Mutating a nanobody against a bacterial OB-fold protein

The target was a bacterial OB-fold nucleic acid binding domain-containing protein.

Target sequence: MKKSLISLFSMLIMSFSVHATEARIEAYKAPFHVGETVMACGKVAQVSQGKKSQYLNLDKSYPNQTLTILIWNRNLKPFEERFGKLDNLEDQKICVRGKITEYKNKLQIQVSNPQYLRLMK

Starting nanobody, numbered sequentially along the chain: EVQLLESGGGEVQPGGSLRLSCAASGFTVSRDWMSWYRQAPGKQREWVSVITDSGETNYAESVKGRFTISRDNAKNTLYLQMSSLRAEDTAVYYCAKYSFSRGGISLYWGQGTLVTVKP

Predicted structure:
Amino acid sequence: MKKSLISLFSMLIMSFSVHATEARIEAYKAPFHVGETVMACGKVAQVSQGKKSQYLNLDKSYPNQTLTILIWNRNLKPFEERFGKLDNLEDQKICVRGKITEYKNKLQIQVSNPQYLRLMK
Amino acid sequence: EVQLLESGGGEVQPGGSLRLSCAASGFTVSRDWMSWYRQAPGKQREWVSVITDSGETNYAESVKGRFTISRDNAKNTLYLQMSSLRAEDTAVYYCAKYSFSRGGISLYWGQGTLVTVKP
């Protein structure tokens, strides 16, 4: 009767991380990751205004951008508090965490909080 | 000049299968990222699947396990094998080529082929 031996054998618990790790991608790879949450990185080539939103177009200006970062105007204030006018991001490298979606044949990430947008060196 | 010509569409019963083809000219299919899109009546065009130059594939959640993208490099042709078809798969299907020139992305489109899944 070696209950302690069975107990030691039972203590070998394979611990595995349930931490989800998002892929970090260059923005030009966005077409492979449609529907996925990623951290996408690129240079802001153009900041533009729509009727209800602001756009950061990565790598090239519309219509040749690799990925569009969409910020709804209703969410804009915290971004302006952190970054100033979004035009200040032009020519800066950024990374954005979010889900890649497709709208009118263009790929985008909608971002609602500045914590998901990082300026890179 | 890039040209993409889709074929293989038609009418099919629910649960049936079709294979779409996209004959390409003006570029080499295996050197580019290729994709299928579809547009149902009255809806926006939506992404279906992609194959990269290295042969990696990905699919919209709505078609995973039912659709397979592939290519035949000798024929310079892209395929979409569709199985377990449903009424909501009814759409015009478009072949697309990605262009990664000058650090940007643009898409070249075919003319489309109609798939009708009769309820």

All structures and binding outcomes here were computed, not measured.

Design 1 made the mutations Y98F, F100I and I105P in the binder's CDR3 loop. Tyr98 had rested on target Pro31 and Phe100 on target Tyr28, while Ile105 had touched target Tyr28, Pro31 and Thr66 and made a backbone hydrogen bond with target Asn64. The design ranked far lower than the start, with no reliable binding pose. Proline lacks a backbone NH and may have disrupted that bond, though the other mutations could also have mattered.

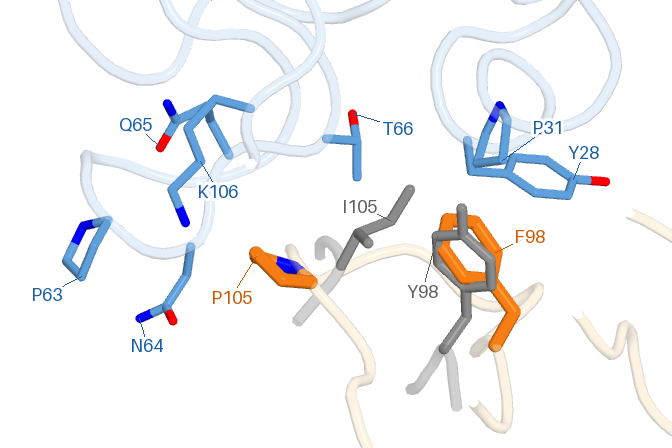
I105P and Y98F near target Tyr28, Pro31 and Asn64, with old side chains gray, new ones orange and target residues blue. Only one of the repeated predictions is pictured each time, with dashes for its possible hydrogen bonds; the text follows the consensus of the predictions, so the two can differ.

Design 2 tried W33V, G104K and I105F. Trp33 in CDR1 had lain against target Lys29, Pro31 and Phe32, Gly104 had grazed target Lys60, Asn64 and Thr66, and Ile105 had also met Pro31. The set was predicted to be strongly deleterious, and its placement was uncertain. Valine probably covered too little surface, while the larger CDR3 residues may have crowded the interface.

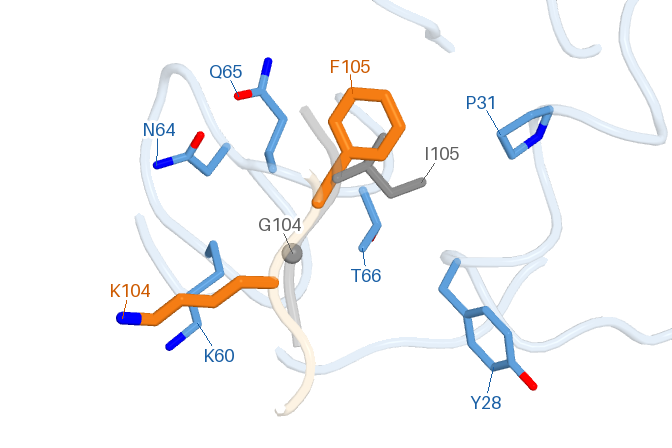
I105F and G104K overlaid on the earlier pose, near target Tyr28, Lys60 and Thr66.

Design 3 combined W33D, V50F and T57I around target Phe32, which binder Trp33 and Val50 had pressed against and Thr57 had brushed. It was a far poorer predicted binder, without a dependable pose. A charged aspartate was likely a poor substitute for tryptophan beside this aromatic ring.

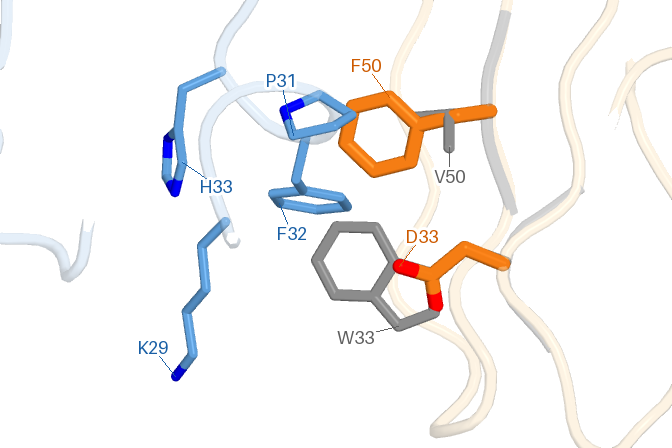
W33D and V50F overlaid on the earlier pose, near target Pro31 and Phe32.

Design 4 introduced E56F, F100L and L107Q. Binder Glu56 had touched target Phe32, Phe100 had met target Tyr28, and binder Leu107 had skimmed target Asn105. The mutations were predicted to impair binding severely. No clear pose emerged to show why.

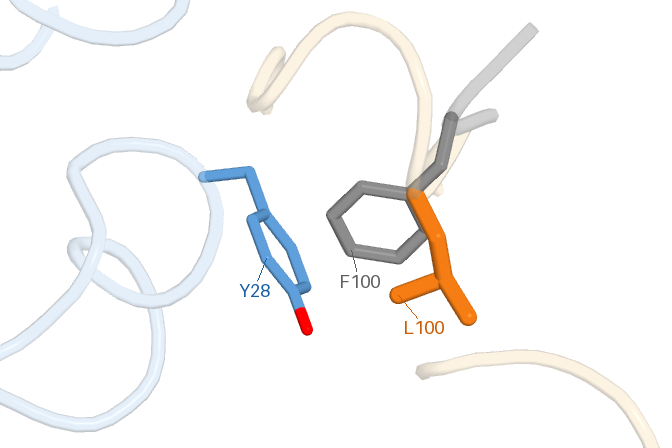
F100L overlaid on the earlier pose, beside target Tyr28.

Design 5 carried V29F, T57I and S106T, one in each CDR. Val29 had made no lasting contact, Thr57 had brushed target Phe32, and Ser106 had just reached target Asn64. It ranked higher and became the working design. Binder Thr106 hydrogen-bonded to Asn64 and framework Trp109 gained contact with target Glu102, while Phe29 and Ile57 added no contacts. Threonine's branched side chain may have held its hydroxyl in a more useful orientation.

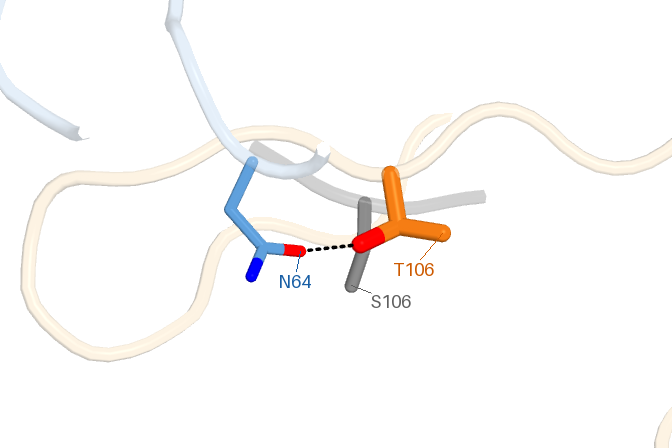
S106T beside target Asn64.

Design 6 added V50F, N58D and F100L. In CDR2, Val50 and Asn58 had touched target Phe32, with Asn58 also hydrogen-bonding to its backbone and to target Glu36. Binder Phe100 by then rested on target Pro31. The design ranked far below the working design and could not be placed reliably. Aspartate lacks asparagine's donor group and may have repelled Glu36.

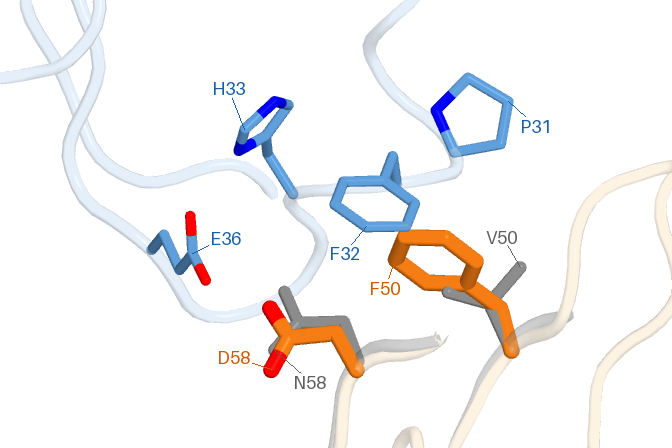
N58D and V50F overlaid on the earlier pose, near target Phe32 and Glu36.

Design 7 changed CDR3 with S101A, R102G and L107I. Ser101 had lacked a steady partner, Arg102 had hydrogen-bonded through its backbone to target Lys60, and binder Leu107 had leaned on target Asn105. The mutations were predicted to be beneficial, and all were carried into the working design. Gly102 kept the backbone bond, and binder Ile107 settled against target Leu107. That hydrophobic pairing may have helped, as may removing a positive charge near Lys60.

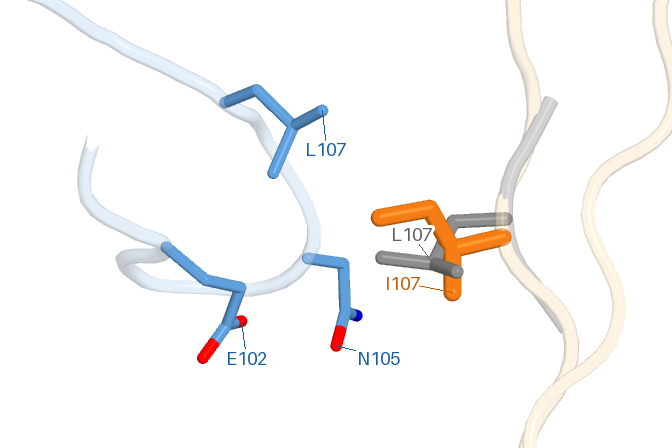
Binder L107I near target Glu102, Asn105 and Leu107.

Design 8 tested G104S, I105A and I107S. Binder Gly104 had grazed the target loop around Asn64, Ile105 had spanned target Tyr28, Pro31 and Thr66, and Ile107 had met target Leu107. Predicted binding was much poorer, and the pose was uncertain. Shortening both isoleucines probably removed useful hydrophobic surface.

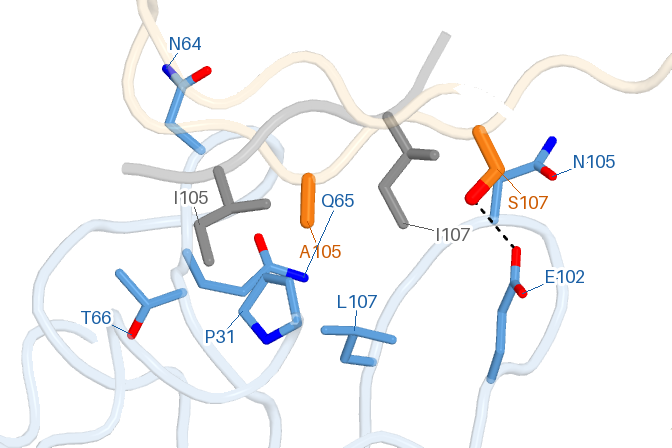
I105A and I107S near target Pro31, Thr66 and Leu107.

Design 9 restored starting residues through F29V, I57T and A101S. Of the binder residues replaced, only Ile57 had reached the target, lightly, at Phe32. The change was predicted to be neutral, and the working design stayed as it was. Contacts at these positions were unchanged, although binder Trp109 gained packing against target Asn105. This suggested that the earlier gains came mainly from S106T and from R102G, L107I or both.

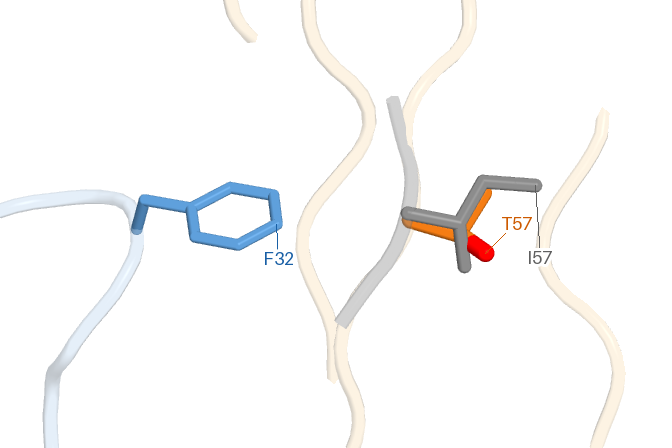
I57T beside target Phe32.

Design 10 brought together W33P, T52H and Y98W. Binder Trp33 had covered target Lys29, Pro31 and Phe32, with Thr52 also on Phe32 and Tyr98 on Pro31. It ranked far lower and gave no trustworthy pose. Proline could hardly replace tryptophan's broad face, and the other, larger residues may not have fitted.

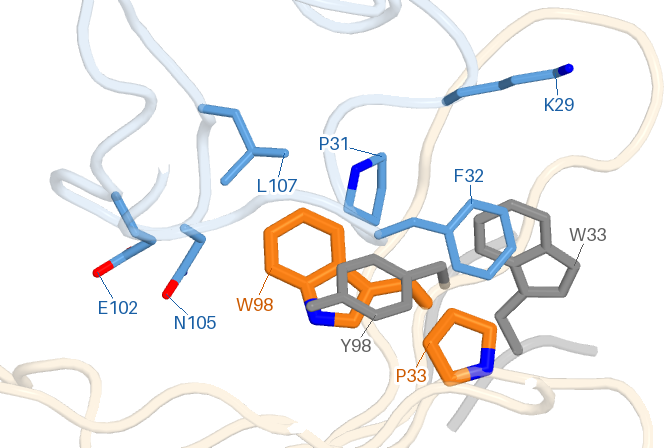
W33P and Y98W near target Lys29, Pro31 and Phe32.

Design 11 made G102A, G103N and I107F. Binder Gly102 had bonded to target Lys60, Gly103 had skimmed target Asp59, Lys60 and Thr66, and Ile107 had touched target Leu107. The set was predicted to be strongly deleterious. Yet those contacts survived, binder Phe107 and Trp109 added packing against target Asn105, and Phe100 moved from target Pro31 to Tyr28. The contacts did not readily explain the drop; perhaps the loop needed backbone angles that favor glycine.

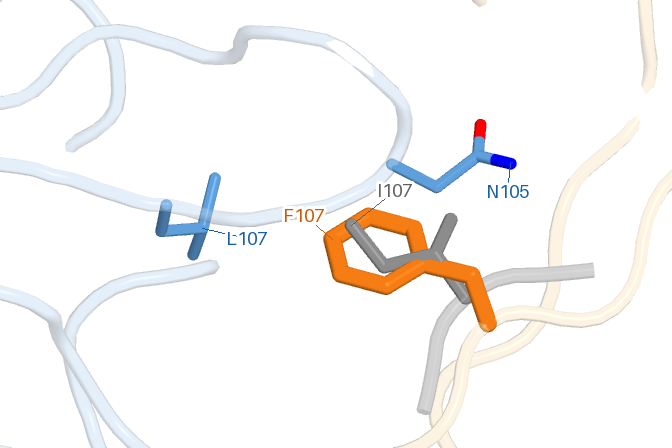
Binder I107F near target Asn105 and Leu107.

Design 12 used V50F, T52M and G103E. Binder Val50 and Thr52 had sat against target Phe32, and Gly103 had lain near target Asp59. A large loss of binding was predicted, with no settled pose. Extra bulk may have crowded Phe32, and glutamate may have been unwelcome near the acidic Asp59.

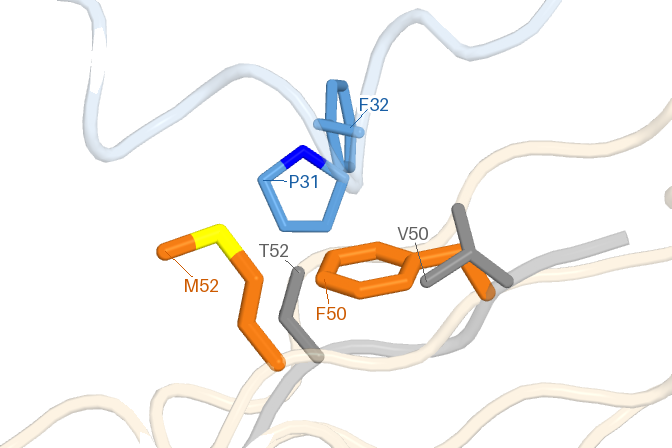
V50F and T52M near target Pro31 and Phe32.

Design 13 tried T52S, I57T and A101E. Binder Thr52 had contacted target Phe32, Ile57 had brushed it, and Ala101 had no regular partner. It was a much poorer predicted binder. Ser52 still touched Phe32, but Thr57 drifted away and binder Phe100 lost target Pro31. Since I57T had been tolerated in design 9, the missing methyl at 52 or the new charge at 101 seemed the likelier cause.

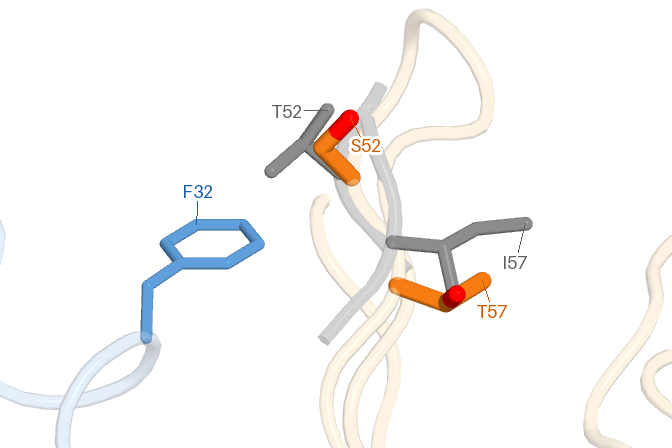
T52S and I57T beside target Phe32.

Design 14 combined Y98T, F100Y and I107V. Binder Tyr98 and Phe100 had shared target Pro31, while Ile107 had rested on target Leu107. The design ranked far lower. Thr98 kept Pro31 and Val107 made a backbone bond with target Asn105, but Tyr100 found no steady contact. Binder Tyr37, Arg45 and Gly102 lost interactions with target Glu102, Asn105 and Lys60, respectively. New hydrogen bonds along CDR3 apparently could not compensate.

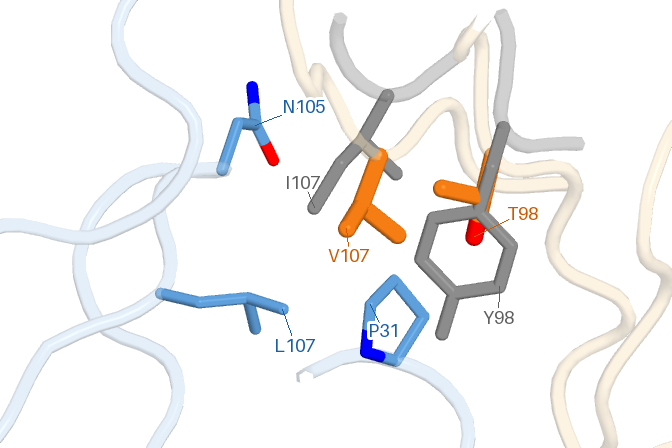
I107V and Y98T near target Pro31, Asn105 and Leu107.

Design 15 introduced E56L, G103S and G104D. Binder Glu56 had lain against target Phe32, and both glycines had lightly touched target Lys60 and Thr66. The mutations were predicted to impair binding greatly, leaving the pose unresolved. Adding side chains may have strained this glycine-rich stretch of CDR3.

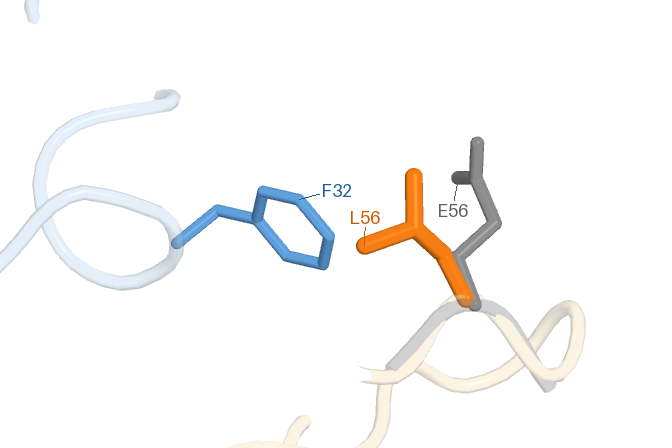
E56L overlaid on the earlier pose, beside target Phe32.

Design 16 exchanged hydrophobic residues through F100L, I105V and I107W. Binder Phe100 and Ile105 had both met target Pro31, and Ile107 had met target Leu107. It ranked far lower, with no convincing pose. Hydrophobic character alone seemed insufficient, so size and shape probably mattered too.

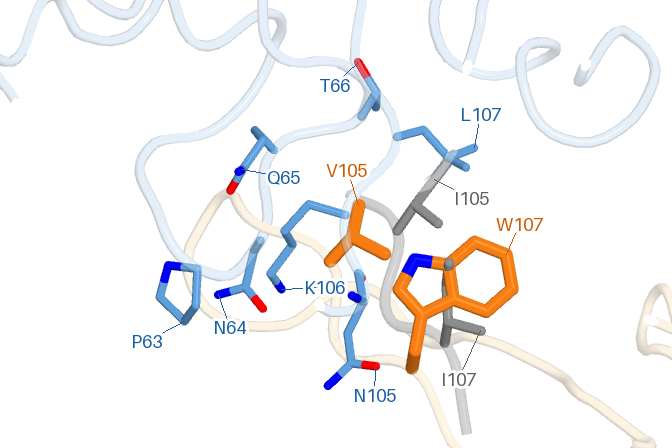
I105V and I107W overlaid on the earlier pose, near target Asn64, Thr66 and Leu107.

Design 17 varied the same positions with F100Y, I105V and I107Q, again replacing side chains that had touched target Tyr28, Pro31, Thr66 and Leu107. It was a poorer predicted binder. Tyr100 moved onto target Tyr28 and hydrogen-bonded to its backbone. Val105 kept target Asn64 and Thr66 but lost Tyr28 and Pro31, while Gln107 only grazed the target. Binder Trp33 also left Pro31, so added hydrogen bonds seemingly did not repay the lost packing.

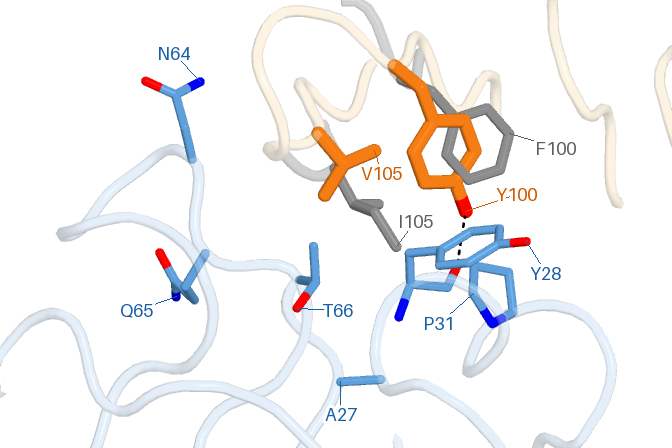
I105V and F100Y near target Tyr28, Pro31, Asn64 and Thr66.

Design 18 made Y98M, G103S and I105Q. Binder Tyr98 and Ile105 had touched target Pro31, Ile105 had paired backbones with target Asn64, and Gly103 had skimmed target Lys60. The combination was predicted to be highly deleterious. Met98 and Gln105 kept their packing partners, but Gln105 bonded to the backbone of target Thr66 instead of Asn64. Binder Gly102 lost its bond to Lys60, and framework Arg45 lost its salt bridge to target Glu102 and its bond to target Asn105. Despite new bonds elsewhere, CDR3 had probably shifted unfavorably.

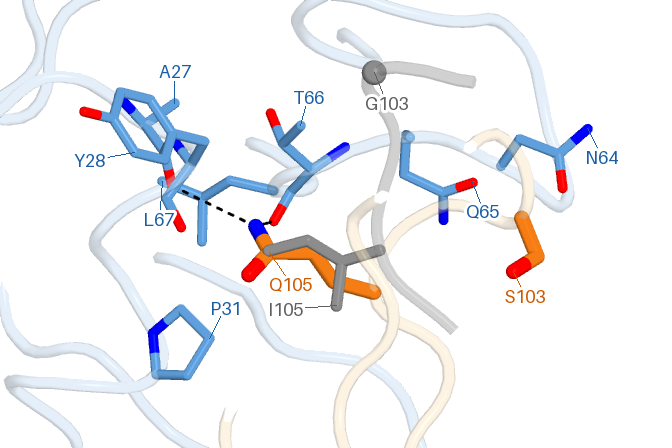
I105Q and G103S near target Tyr28, Pro31, Asn64 and Thr66.

Design 19 tested V50M, I57L and Y98H. Binder Val50 had pressed on target Phe32, Ile57 had brushed it, and Tyr98 had rested on target Pro31. It ranked far lower and lacked a reliable pose. Methionine may have been too long, or histidine too polar, for this patch.

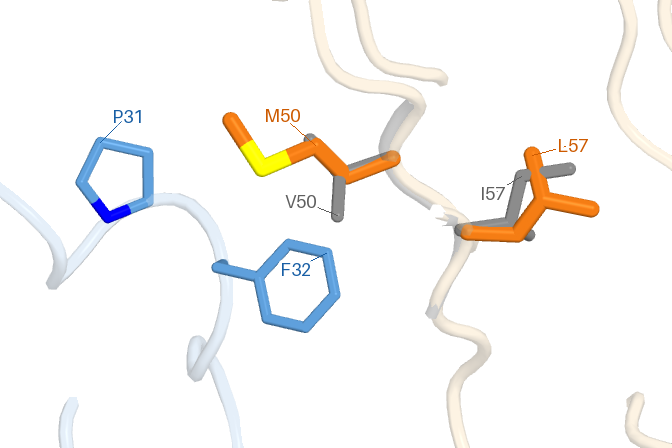
V50M and I57L overlaid on the earlier pose, near target Pro31 and Phe32.

The best overall was design 7, carrying V29F, T57I, S101A, R102G, S106T and L107I. It ranked far higher than the start and had a confidently predicted interface.

Final sequence: EVQLLESGGGEVQPGGSLRLSCAASGFTFSRDWMSWYRQAPGKQREWVSVITDSGEINYAESVKGRFTISRDNAKNTLYLQMSSLRAEDTAVYYCAKYSFAGGGITIYWGQGTLVTVKP

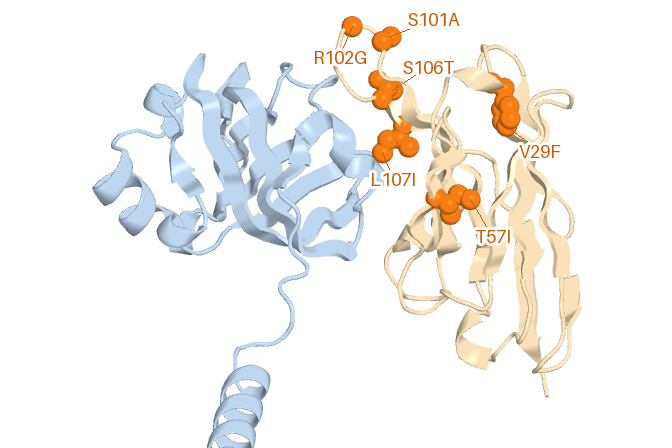
The final complex, with the target pale blue, the binder pale orange and side chains that differ from the start as orange spheres.

The predictions favored a binder that enclosed target Pro31 and Phe32. Aromatic Trp33, Tyr98 and Phe100 covered the proline, while compact Val50 and Thr52 joined Glu56 against the phenylalanine, and the amide of Asn58 bonded to its backbone and to target Glu36. In CDR3, they favored isoleucine at 105, spanning target Tyr28, Pro31 and Thr66 with a backbone bond to Asn64, along with glycines at 102 to 104, threonine at 106 and isoleucine at 107 against target Leu107. Framework Tyr37, Arg45 and Trp109 engaged the target around Glu102 and Asn105, and framework Trp47 covered target Val34.

The predictions disfavored sets of mutations that enlarged binder positions 50 or 52, replaced the aromatics around target Pro31, altered binder Ile105, or put side chains on binder positions 103 and 104. Because mutations always came in groups, these preferences remained inferences, but extra hydrogen bonds never rescued a design that gave up packing on target Pro31.